# Mutations at the interface between an antibody Fv and RelE

This site on the addiction module toxin RelE, from Pseudomonadota, posed a mixed chemical problem. A binder had to cover nonpolar and aromatic side chains on a helical surface while also accommodating the amides, hydroxyls, positive charges and exposed backbone of the neighbouring loops. Every structure and every effect on binding described here was predicted by computation, not measured.

Target sequence: MPEKKPLEWSPRAQRNIESIRDYIAVDNPVAAQSVLGEIRRVAESLRNFPMMGHAGERVGTRELVLSKYPYTLIYRLTPKKIGIVAVTHQSRKYLS

Starting Fv: VH: EVQLVESGGGLVKPGGSLKLSCAASGFLFSKLVMSWVRQSPEKRLEWVATINRDGSKKYYPDSVKGRFTISRDNAKNTLYLQMSSLRSDDTAIYYCTRINYYKDAMVYWGQGTILTVSS VL: DIVVTQSPKFMSTSAGDRVSITCKARQDVRYSLNWYQQKPGQSPKLLIYRASNRHTGVPDRFTGSGSGTDFTLTISSVQSEDVADYFCQQDYRLPDTFGAGTKLELK

Predicted complex (target, then binder):
């Protein structure tokens, strides 16, 4: 029986989601958890639909834009796994 | 309760200068991105400036770039807009807004302060 | 600049009617389209963010839809308190740009 590929988070992607959580929690801790939950849920959906994203700007990457929140998952798809490389905010103006 | 209160509007001649203030309360001002948006007498909305939370990055449309400067004083919970070389088409209500990071939208708006540029 | 074009400019309707306001972006803005309501004498208020998500406290009769270039705000049963100007706004690329607005009145 075919098995879903494992989903792995890079150290950079892990730092990205922690930064997103911390930034939102200043305003709304409950919303921070909801946003993280959605990011994780959408990322998990890649195990079922690994080609859901579009071709990324960097060769060998794919990008999945979240509809509910202004974030993009950047990932690599290999024969053995799905690797989340980064999670970025749509606008760089919020980076400090 | 989140409050944004603009002040400093008035009547100015073309070529003049004016500084707007926005007093913020009810949230951690220093941790949030702030913007100015203006509304013309014809009710057209135009984004005017955005500043990141520590003030290190500032953004403007071409219509005001070089004439307007956004700034903030995080110790005083105050946002500023310094305007110079004012023209009649700068006449508008100026709103202070707070951008919500995870909605990427202007969730809170002040009541506005009126600038009139007229000879 | 990404121009967003809003139609109609003016709408006169009866209470209880279903109305739709459209917003068309000249370029693909993904989901980065917001809707604001401005009642007479008031500041704008956020209604819909990211095309289809209602802001907290916005009644269920307000529905946003679309992605890419074509977006719609639908009011399923217009109430008297919905008399206002409505504006769309893209925030995909700077400068942020707003539609020219739609004035909704009751007959």
């Amino acid at each position: 029986m075919p098995e879903k590929k494992p989903l792995e988070w890079s150290p950079r992607a892990q730092r990205n989601i922690e930064s997103i959580r911390d930034y939102i929690a200043v305003d709304n801790p409950v919303a921070a958890q909801s946003v993280l939950g959605e990011i994780r849920r959408v990322a998990e959906s890649l195990r079922n639909f690994p080609m859901m994203g579009h071709a990324g700007e960097r060769v060998g990457t794919r990008e999945l834009v979240l509809s509910k929140y202004p974030y993009t998952l950047i990932y690599r798809l290999t024969p053995k796994k799905i690797g989340i490389v980064a999670v970025t905010h749509q606008s760089r103006k919020y980076l400090s | 309760e989140v409050q944004l209160v603009e002040s400093g509007g008035g009547l100015v001649k073309p070529g003049g200068s004016l500084k707007l203030s926005c007093a913020a309360s009810g949230f951690l001002f220093s941790k949030l991105v702030m913007s100015w948006v203006r509304q013309s007498p014809e009710k057209r909305l135009e984004w005017v400036a955005t500043i990141n939370r520590d003030g290190s990055k500032k953004y403007y449309p071409d219509s005001v770039k070089g004439r307007f400067t956004i700034s903030r004083d995080n110790a005083k919970n105050t946002l500023y807009l310094q305007m110079s070389s004012l023209r009649s088409d700068d006449t508008a209500i100026y709103y202070c807004t707070r951008i919500n990071y995870y909605k990427d939208a202007m969730v809170y708006w002040g009541q506005g302060t009126i600038l009139t540029v007229s000879s | 600049d990404i121009v967003v074009t809003q139609s109609p400019k003016f709408m006169s309707t009866s209470a209880g009617d279903r109305v739709s306001i459209t917003c068309k972006a000249r370029q693909d803005v993904r989901y980065s389209l917001n809707w604001y309501q401005q009642k007479p004498g008031q500041s704008p208020k956020l209604l819909i963010y990211r095309a289809s998500n209602r802001h907290t406290g916005v009644p269920d009769r307000f529905t946003g839809s679309g992605s890419g270039t074509d977006f719609t705000l639908t009011i399923s049963s217009v109430q008297s308190e919905d008399v206002a100007d409505y504006f769309c706004q893209q925030d995909y690329r700077l400068p942020d740009t707003f539609g020219a607005g739609t004035k909704l009145e009751l007959k």

Binder residues carry the prefix HC (heavy chain) or LC (light chain), and unprefixed residues belong to RelE. Numbering is sequential along each chain. Each variant was built on the current lead, the best design up to that point, and compared with it.

## The light chain along the L66–P70 loop

LC Y31Q replaced a CDR-L1 tyrosine that rested against V65, L66 and S67. The predicted effect was negative, and the starting design remained the current lead. The variant could not be placed reliably on RelE, so it is only an inference that glutamine gave up the ring's packing without adequate compensation.

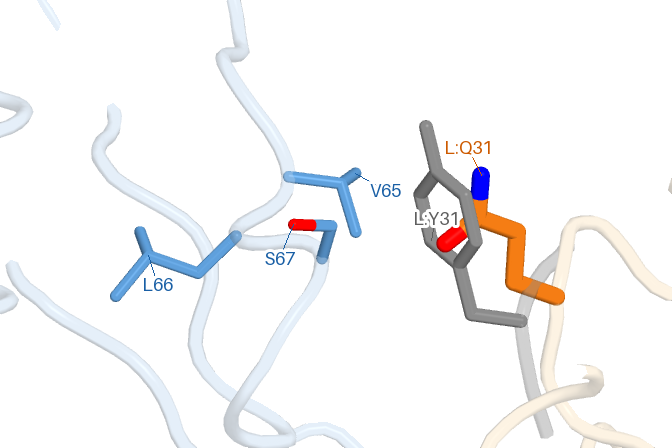
LC Y31Q beside V65, L66 and S67, with the old side chain gray, the new one orange and target residues blue. Only one of the repeated predictions is pictured each time, with dashes for its possible hydrogen bonds; the discussion ignores those that don't recur across predictions.

In CDR-L2, LC R50T removed an arginine that hydrogen-bonded to Q90 and the backbone of L66, S67 and Y69, and lay against Y69 and P70. The modelled interaction got weaker, and the mutation was dropped. No dependable structure emerged, although threonine was probably too short to preserve those contacts.

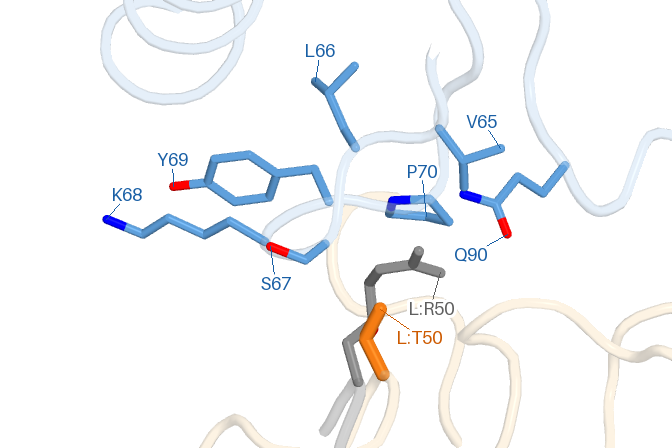
LC R50T with the V65–P70 stretch and Q90.

## Around Y23, K93 and Y94

HC D104N neutralized a CDR-H3 aspartate that touched P70 and hydrogen-bonded to Q90 and Y94. The result was a predicted gain, and this variant became the current lead. Asparagine kept the P70 contact without those hydrogen bonds, while LC D91 gained a bond to Q90. A neutral amide may have been less costly to shield from water than a carboxylate.

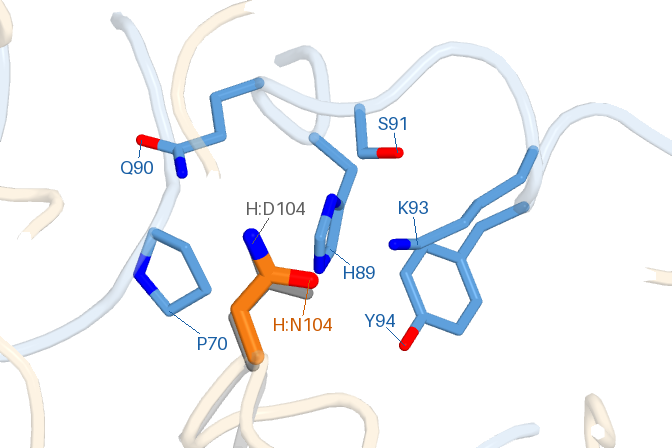
HC D104N among P70, H89, Q90 and Y94.

HC R53Y/LC D96G changed an arginine lying against Y23 and an aspartate that, in the current lead, had no persistent partner on RelE. The pair brought a predicted loss and was discarded. Tyrosine still met Y23 and glycine made no lasting contact, but LC D91 lost its hydrogen bonds to Q90. Glycine may have loosened CDR-L3, although neither mutation was tested alone.

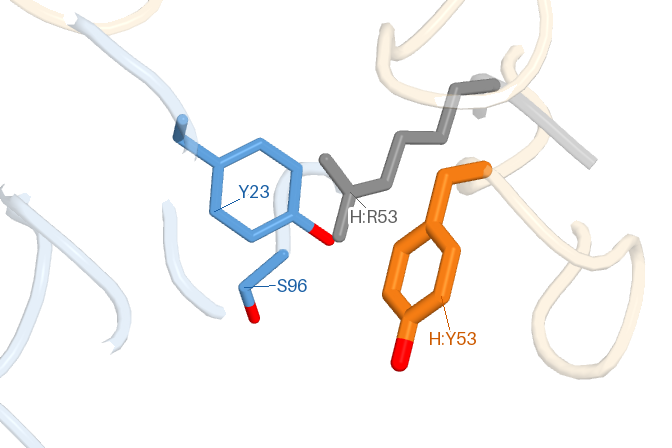
HC R53Y with Y23 and S96.

HC Y59M exchanged a CDR-H2 tyrosine that leaned on K93. Predicted binding was essentially unchanged, so tyrosine stayed. Methionine also contacted K93, while the backbone bond from LC D91 to Q90 disappeared. Covering the lysine's hydrocarbon stem apparently did not require a ring.

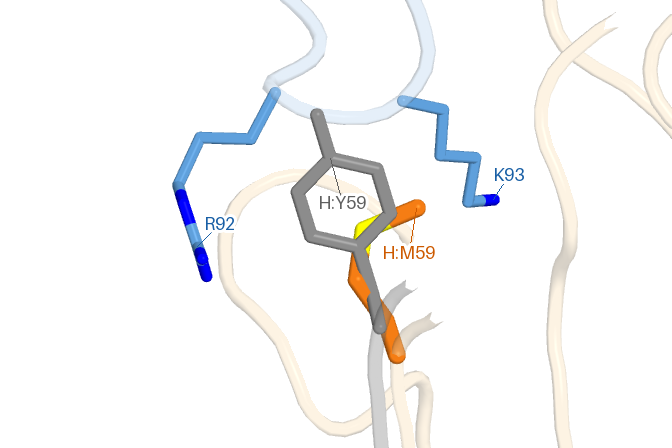
HC Y59M next to R92 and K93.

## The helical surface and its neighbouring loops

HC R53Y/HC Y102R combined the mutation beside Y23 with replacement of a CDR-H3 tyrosine nestled among I24, A31, V35 and Y69. The predicted effect was strongly negative, and neither change was kept. The complex could not be modelled with confidence. Placing a charge in a largely nonpolar patch was a plausible cause, but the pairing did not isolate it.

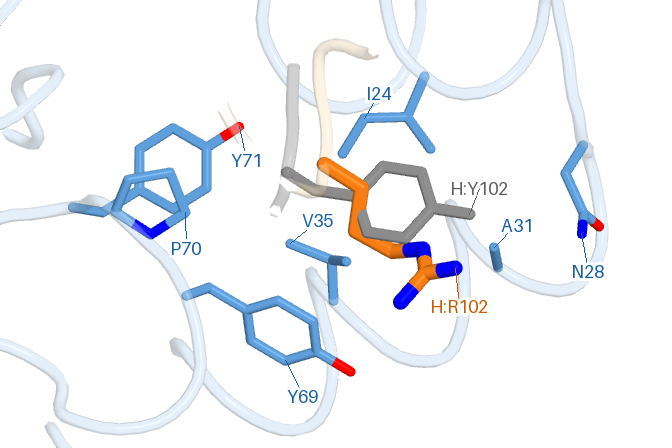
HC Y102R facing I24, A31, V35 and Y69.

HC L32Y/LC R50K altered a leucine that only grazed Y23 and the arginine that engaged the L66–P70 loop and Q90. The modelled interaction weakened, leaving the current lead in place. Lysine lay along S67–P70 and still bonded to Q90, but lacked the backbone bonds to L66 and S67. HC Y32 hydrogen-bonded to D27, HC R98 lost its salt bridge to that residue, and HC N104 gained a bond to Y94. Either lost interaction could have outweighed the additions.

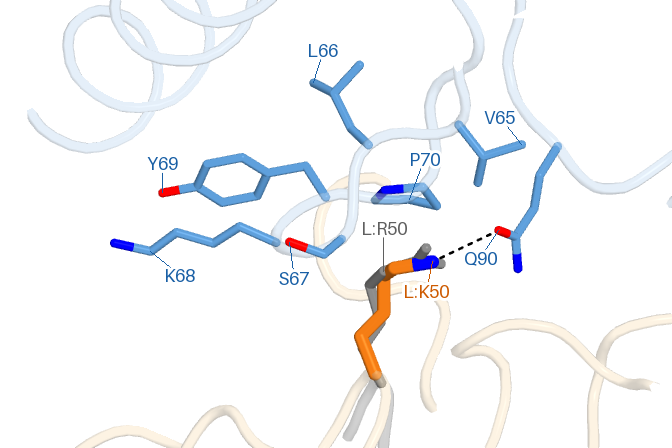
LC R50K alongside V65–P70 and Q90.

LC R30Y put a ring where arginine had only brushed V65. The predicted effect was neutral, and the mutation was not adopted. Tyrosine reached H54 and V65, and LC Y92 met Q90, but HC L28 left V26. The added packing may simply have offset what was lost.

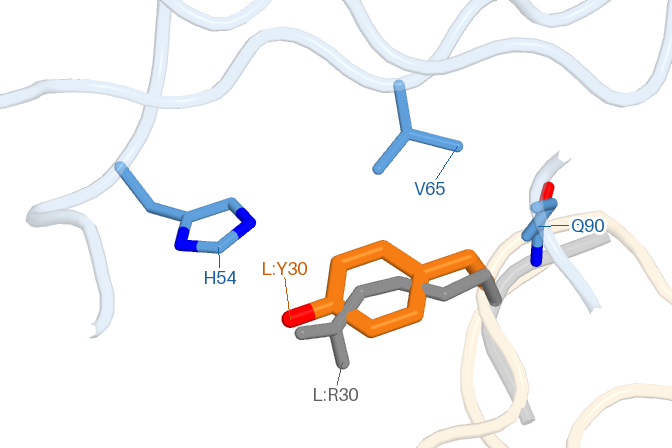
LC R30Y near H54, V65 and Q90.

## The Q90–Y94 segment and P70

HC I99F enlarged a CDR-H3 residue that was in marginal contact with Y94. A predicted loss followed, and isoleucine was retained. Phenylalanine settled against Y94 and LC D91 formed a salt bridge with K93, but LC S32 and LC D91 lost their hydrogen bonds to Q90. The extra bulk seemingly improved local packing at the expense of the polar network nearby.

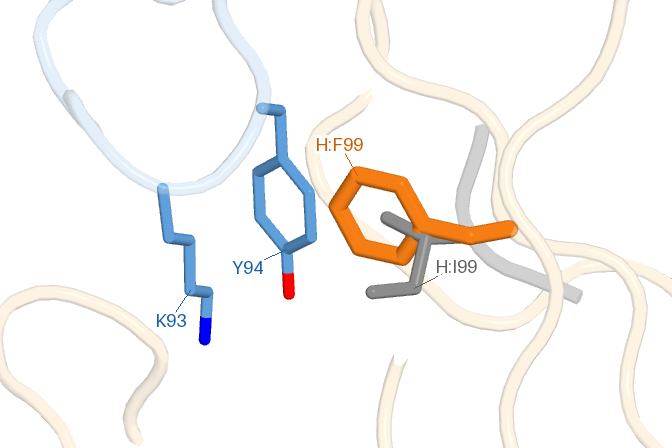
HC I99F beside K93 and Y94.

HC V33M/LC R50V lengthened a CDR-H1 residue touching Y94 and shortened the arginine bonded to Q90 and the L66 and S67 backbone. The modelled interaction got stronger, and both mutations entered the current lead. Methionine spanned K93 and Y94, while valine contacted P70. LC D91 traded its Q90 bonds for a backbone bond to S91 and a salt bridge with K93, and LC R30 closed on V65.

The arginine's hydrogen bonds were thus dispensable in this combination. Given the earlier predicted losses with threonine and lysine, the gain might have reflected methionine's reach, valine's nonpolar surface or both.

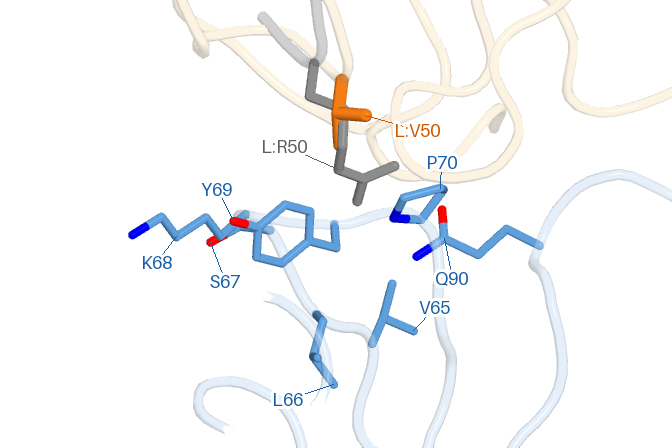
LC R50V opposite V65–P70 and Q90.

LC D91G removed the carboxylate paired with K93, at a residue whose backbone bonded to S91. The predicted effect was negative, so aspartate was kept. Glycine preserved the backbone bond but not the salt bridge. HC M33 and HC I99 parted from K93, HC Y101 left I20, and LC R30 approached the similarly charged R92. New contacts from HC T50 and HC Y59 to Y94 did not compensate, suggesting that K93 needed a polar partner to hold it in place.

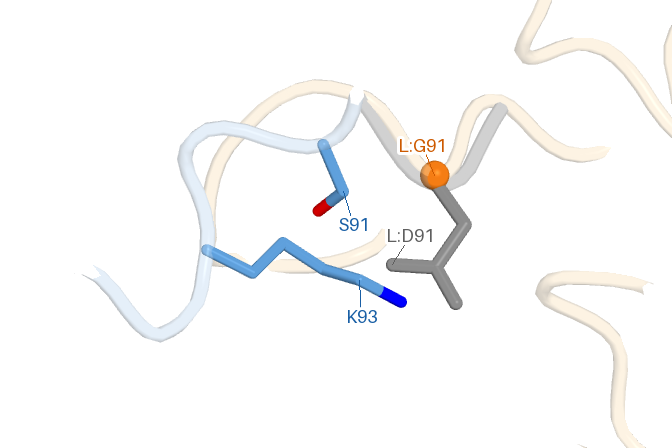
LC D91G with S91 and K93.

LC D91Q substituted a neutral amide for the same partner of S91 and K93. This time the modelled interaction hardly changed, and the current lead stood. Glutamine hydrogen-bonded to K93, though the backbone bond to S91 was absent. Together with the glycine result, this implied that engaging the lysine mattered more than carrying a negative charge.

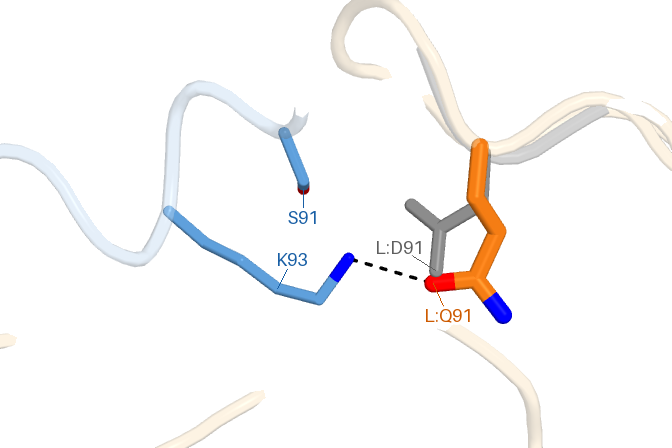
LC D91Q with S91 and K93.

## CDR-H3 against the helices

HC K31L/HC Y102M replaced a lysine resting on V26 and the tyrosine that covered I24, A31, V35 and Y69 and now also hydrogen-bonded to N28. The predicted loss was large, and the pair was set aside. There was no trustworthy binding geometry to inspect. Both variants lacking HC Y102 had fared very poorly, which pointed to a need for its ring or hydroxyl, although each carried another mutation.

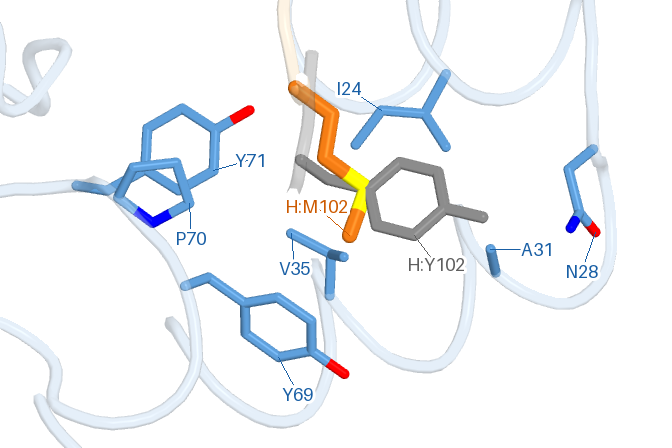
HC Y102M among I24, N28, A31, V35 and Y69.

HC Y101S truncated the adjacent tyrosine, which contacted I20, Y23, I24, Y71, H89 and Y94 and made a backbone hydrogen bond to H89. Modelled binding became weaker, and the tyrosine stayed. Serine touched only Y23. HC R53 also left Y23, and HC M33 and HC I99 left K93, although HC L32 reached D27. The ring probably bridged the helical surface and the C-terminal segment in a way that serine could not.

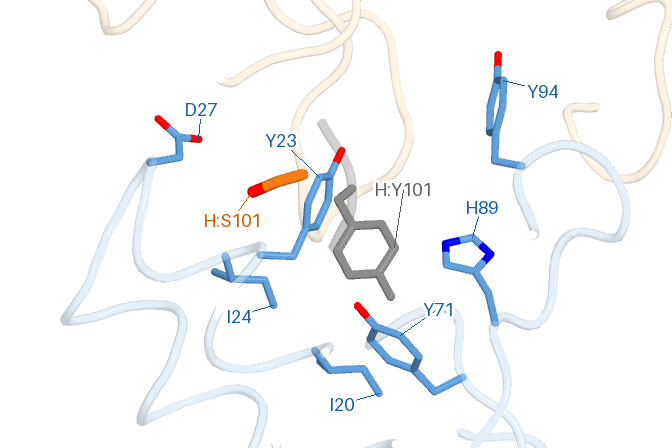
HC Y101S surrounded by I20, Y23, I24, Y71, H89 and Y94.

## Between the L66–P70 loop and H89–S91

LC Y31N placed a short amide where tyrosine lay over V65, L66 and S67. The predicted effect was positive, and the mutation joined the current lead. Asparagine hydrogen-bonded to the L66 backbone and to Q90, while LC R30 left V65 and LC D91 lost its backbone bond to S91. The contrast with glutamine suggested that side-chain length mattered. However, glutamine had been tested with LC R50 still bonded to those same partners, so removing the arginine may have freed them for an amide.

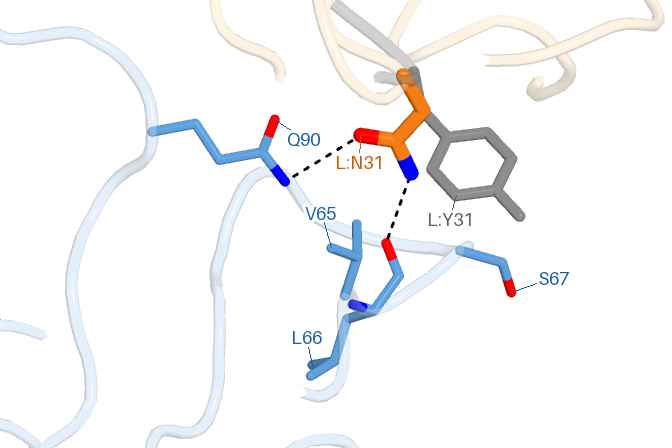
LC Y31N beside V65, L66, S67 and Q90.

HC N104W introduced an indole where asparagine touched P70 and H89. The modelled interaction got much weaker, and asparagine was retained. Tryptophan kept both contacts, added S91 and Y94, and hydrogen-bonded to S91, which lost its bond to LC D91. K93 exchanged its contacts with HC M33 and HC I99 for packing with LC L94 and a salt bridge to LC D96. Despite its broader contact, the large ring probably disturbed the fit around it.

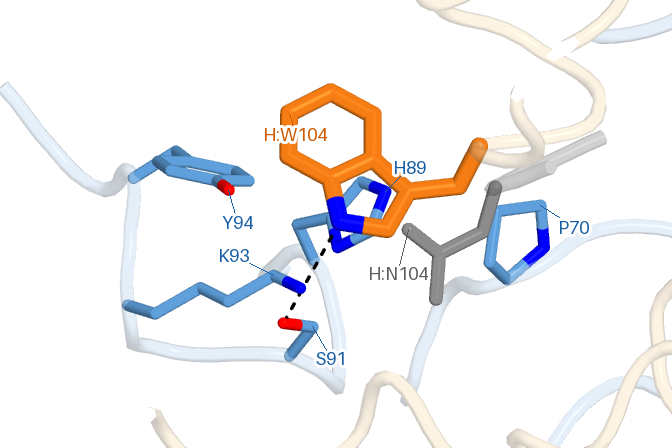
HC N104W among P70, H89, S91, K93 and Y94.

## The whole interface

The best design overall was HC V33M/HC D104N/LC Y31N/LC R50V. It showed a large predicted gain over the starting Fv, and its interface was modelled with confidence.

Final sequence: VH: EVQLVESGGGLVKPGGSLKLSCAASGFLFSKLMMSWVRQSPEKRLEWVATINRDGSKKYYPDSVKGRFTISRDNAKNTLYLQMSSLRSDDTAIYYCTRINYYKNAMVYWGQGTILTVSS VL: DIVVTQSPKFMSTSAGDRVSITCKARQDVRNSLNWYQQKPGQSPKLLIYVASNRHTGVPDRFTGSGSGTDFTLTISSVQSEDVADYFCQQDYRLPDTFGAGTKLELK

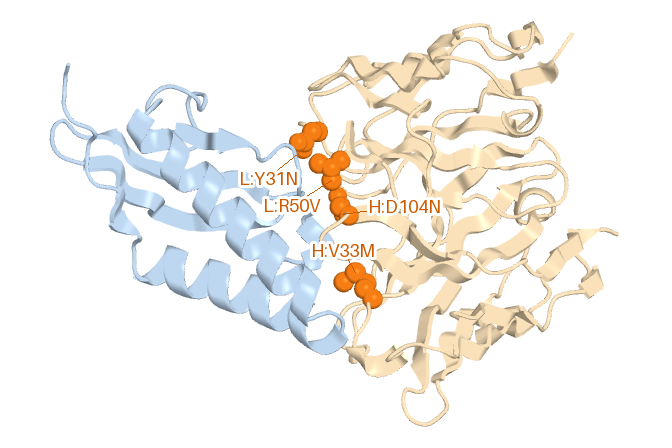
The final complex, with RelE pale blue, the Fv pale orange and side chains that differ from the start as orange spheres.

The predictions favored a core of tyrosines at HC 101 and HC 102, the former reaching from the helices to H89 and Y94 and the latter covering the nonpolar patch around I24. Beside them, they favored a compact neutral amide at HC 104, asparagine at LC 31 to bond with the L66 backbone and Q90, and aspartate or glutamine at LC 91 to engage K93. Methionine at HC 33, over K93 and Y94, and valine at LC 50, against Y69 and P70, were favored as a pair.

The predictions argued against replacing the core tyrosines, adding aromatic bulk at HC 99 or HC 104, and stripping the side chain from LC 91. Extra local contact brought no predicted benefit in several variants that lost interactions elsewhere, so each mutation was best judged across the whole interface.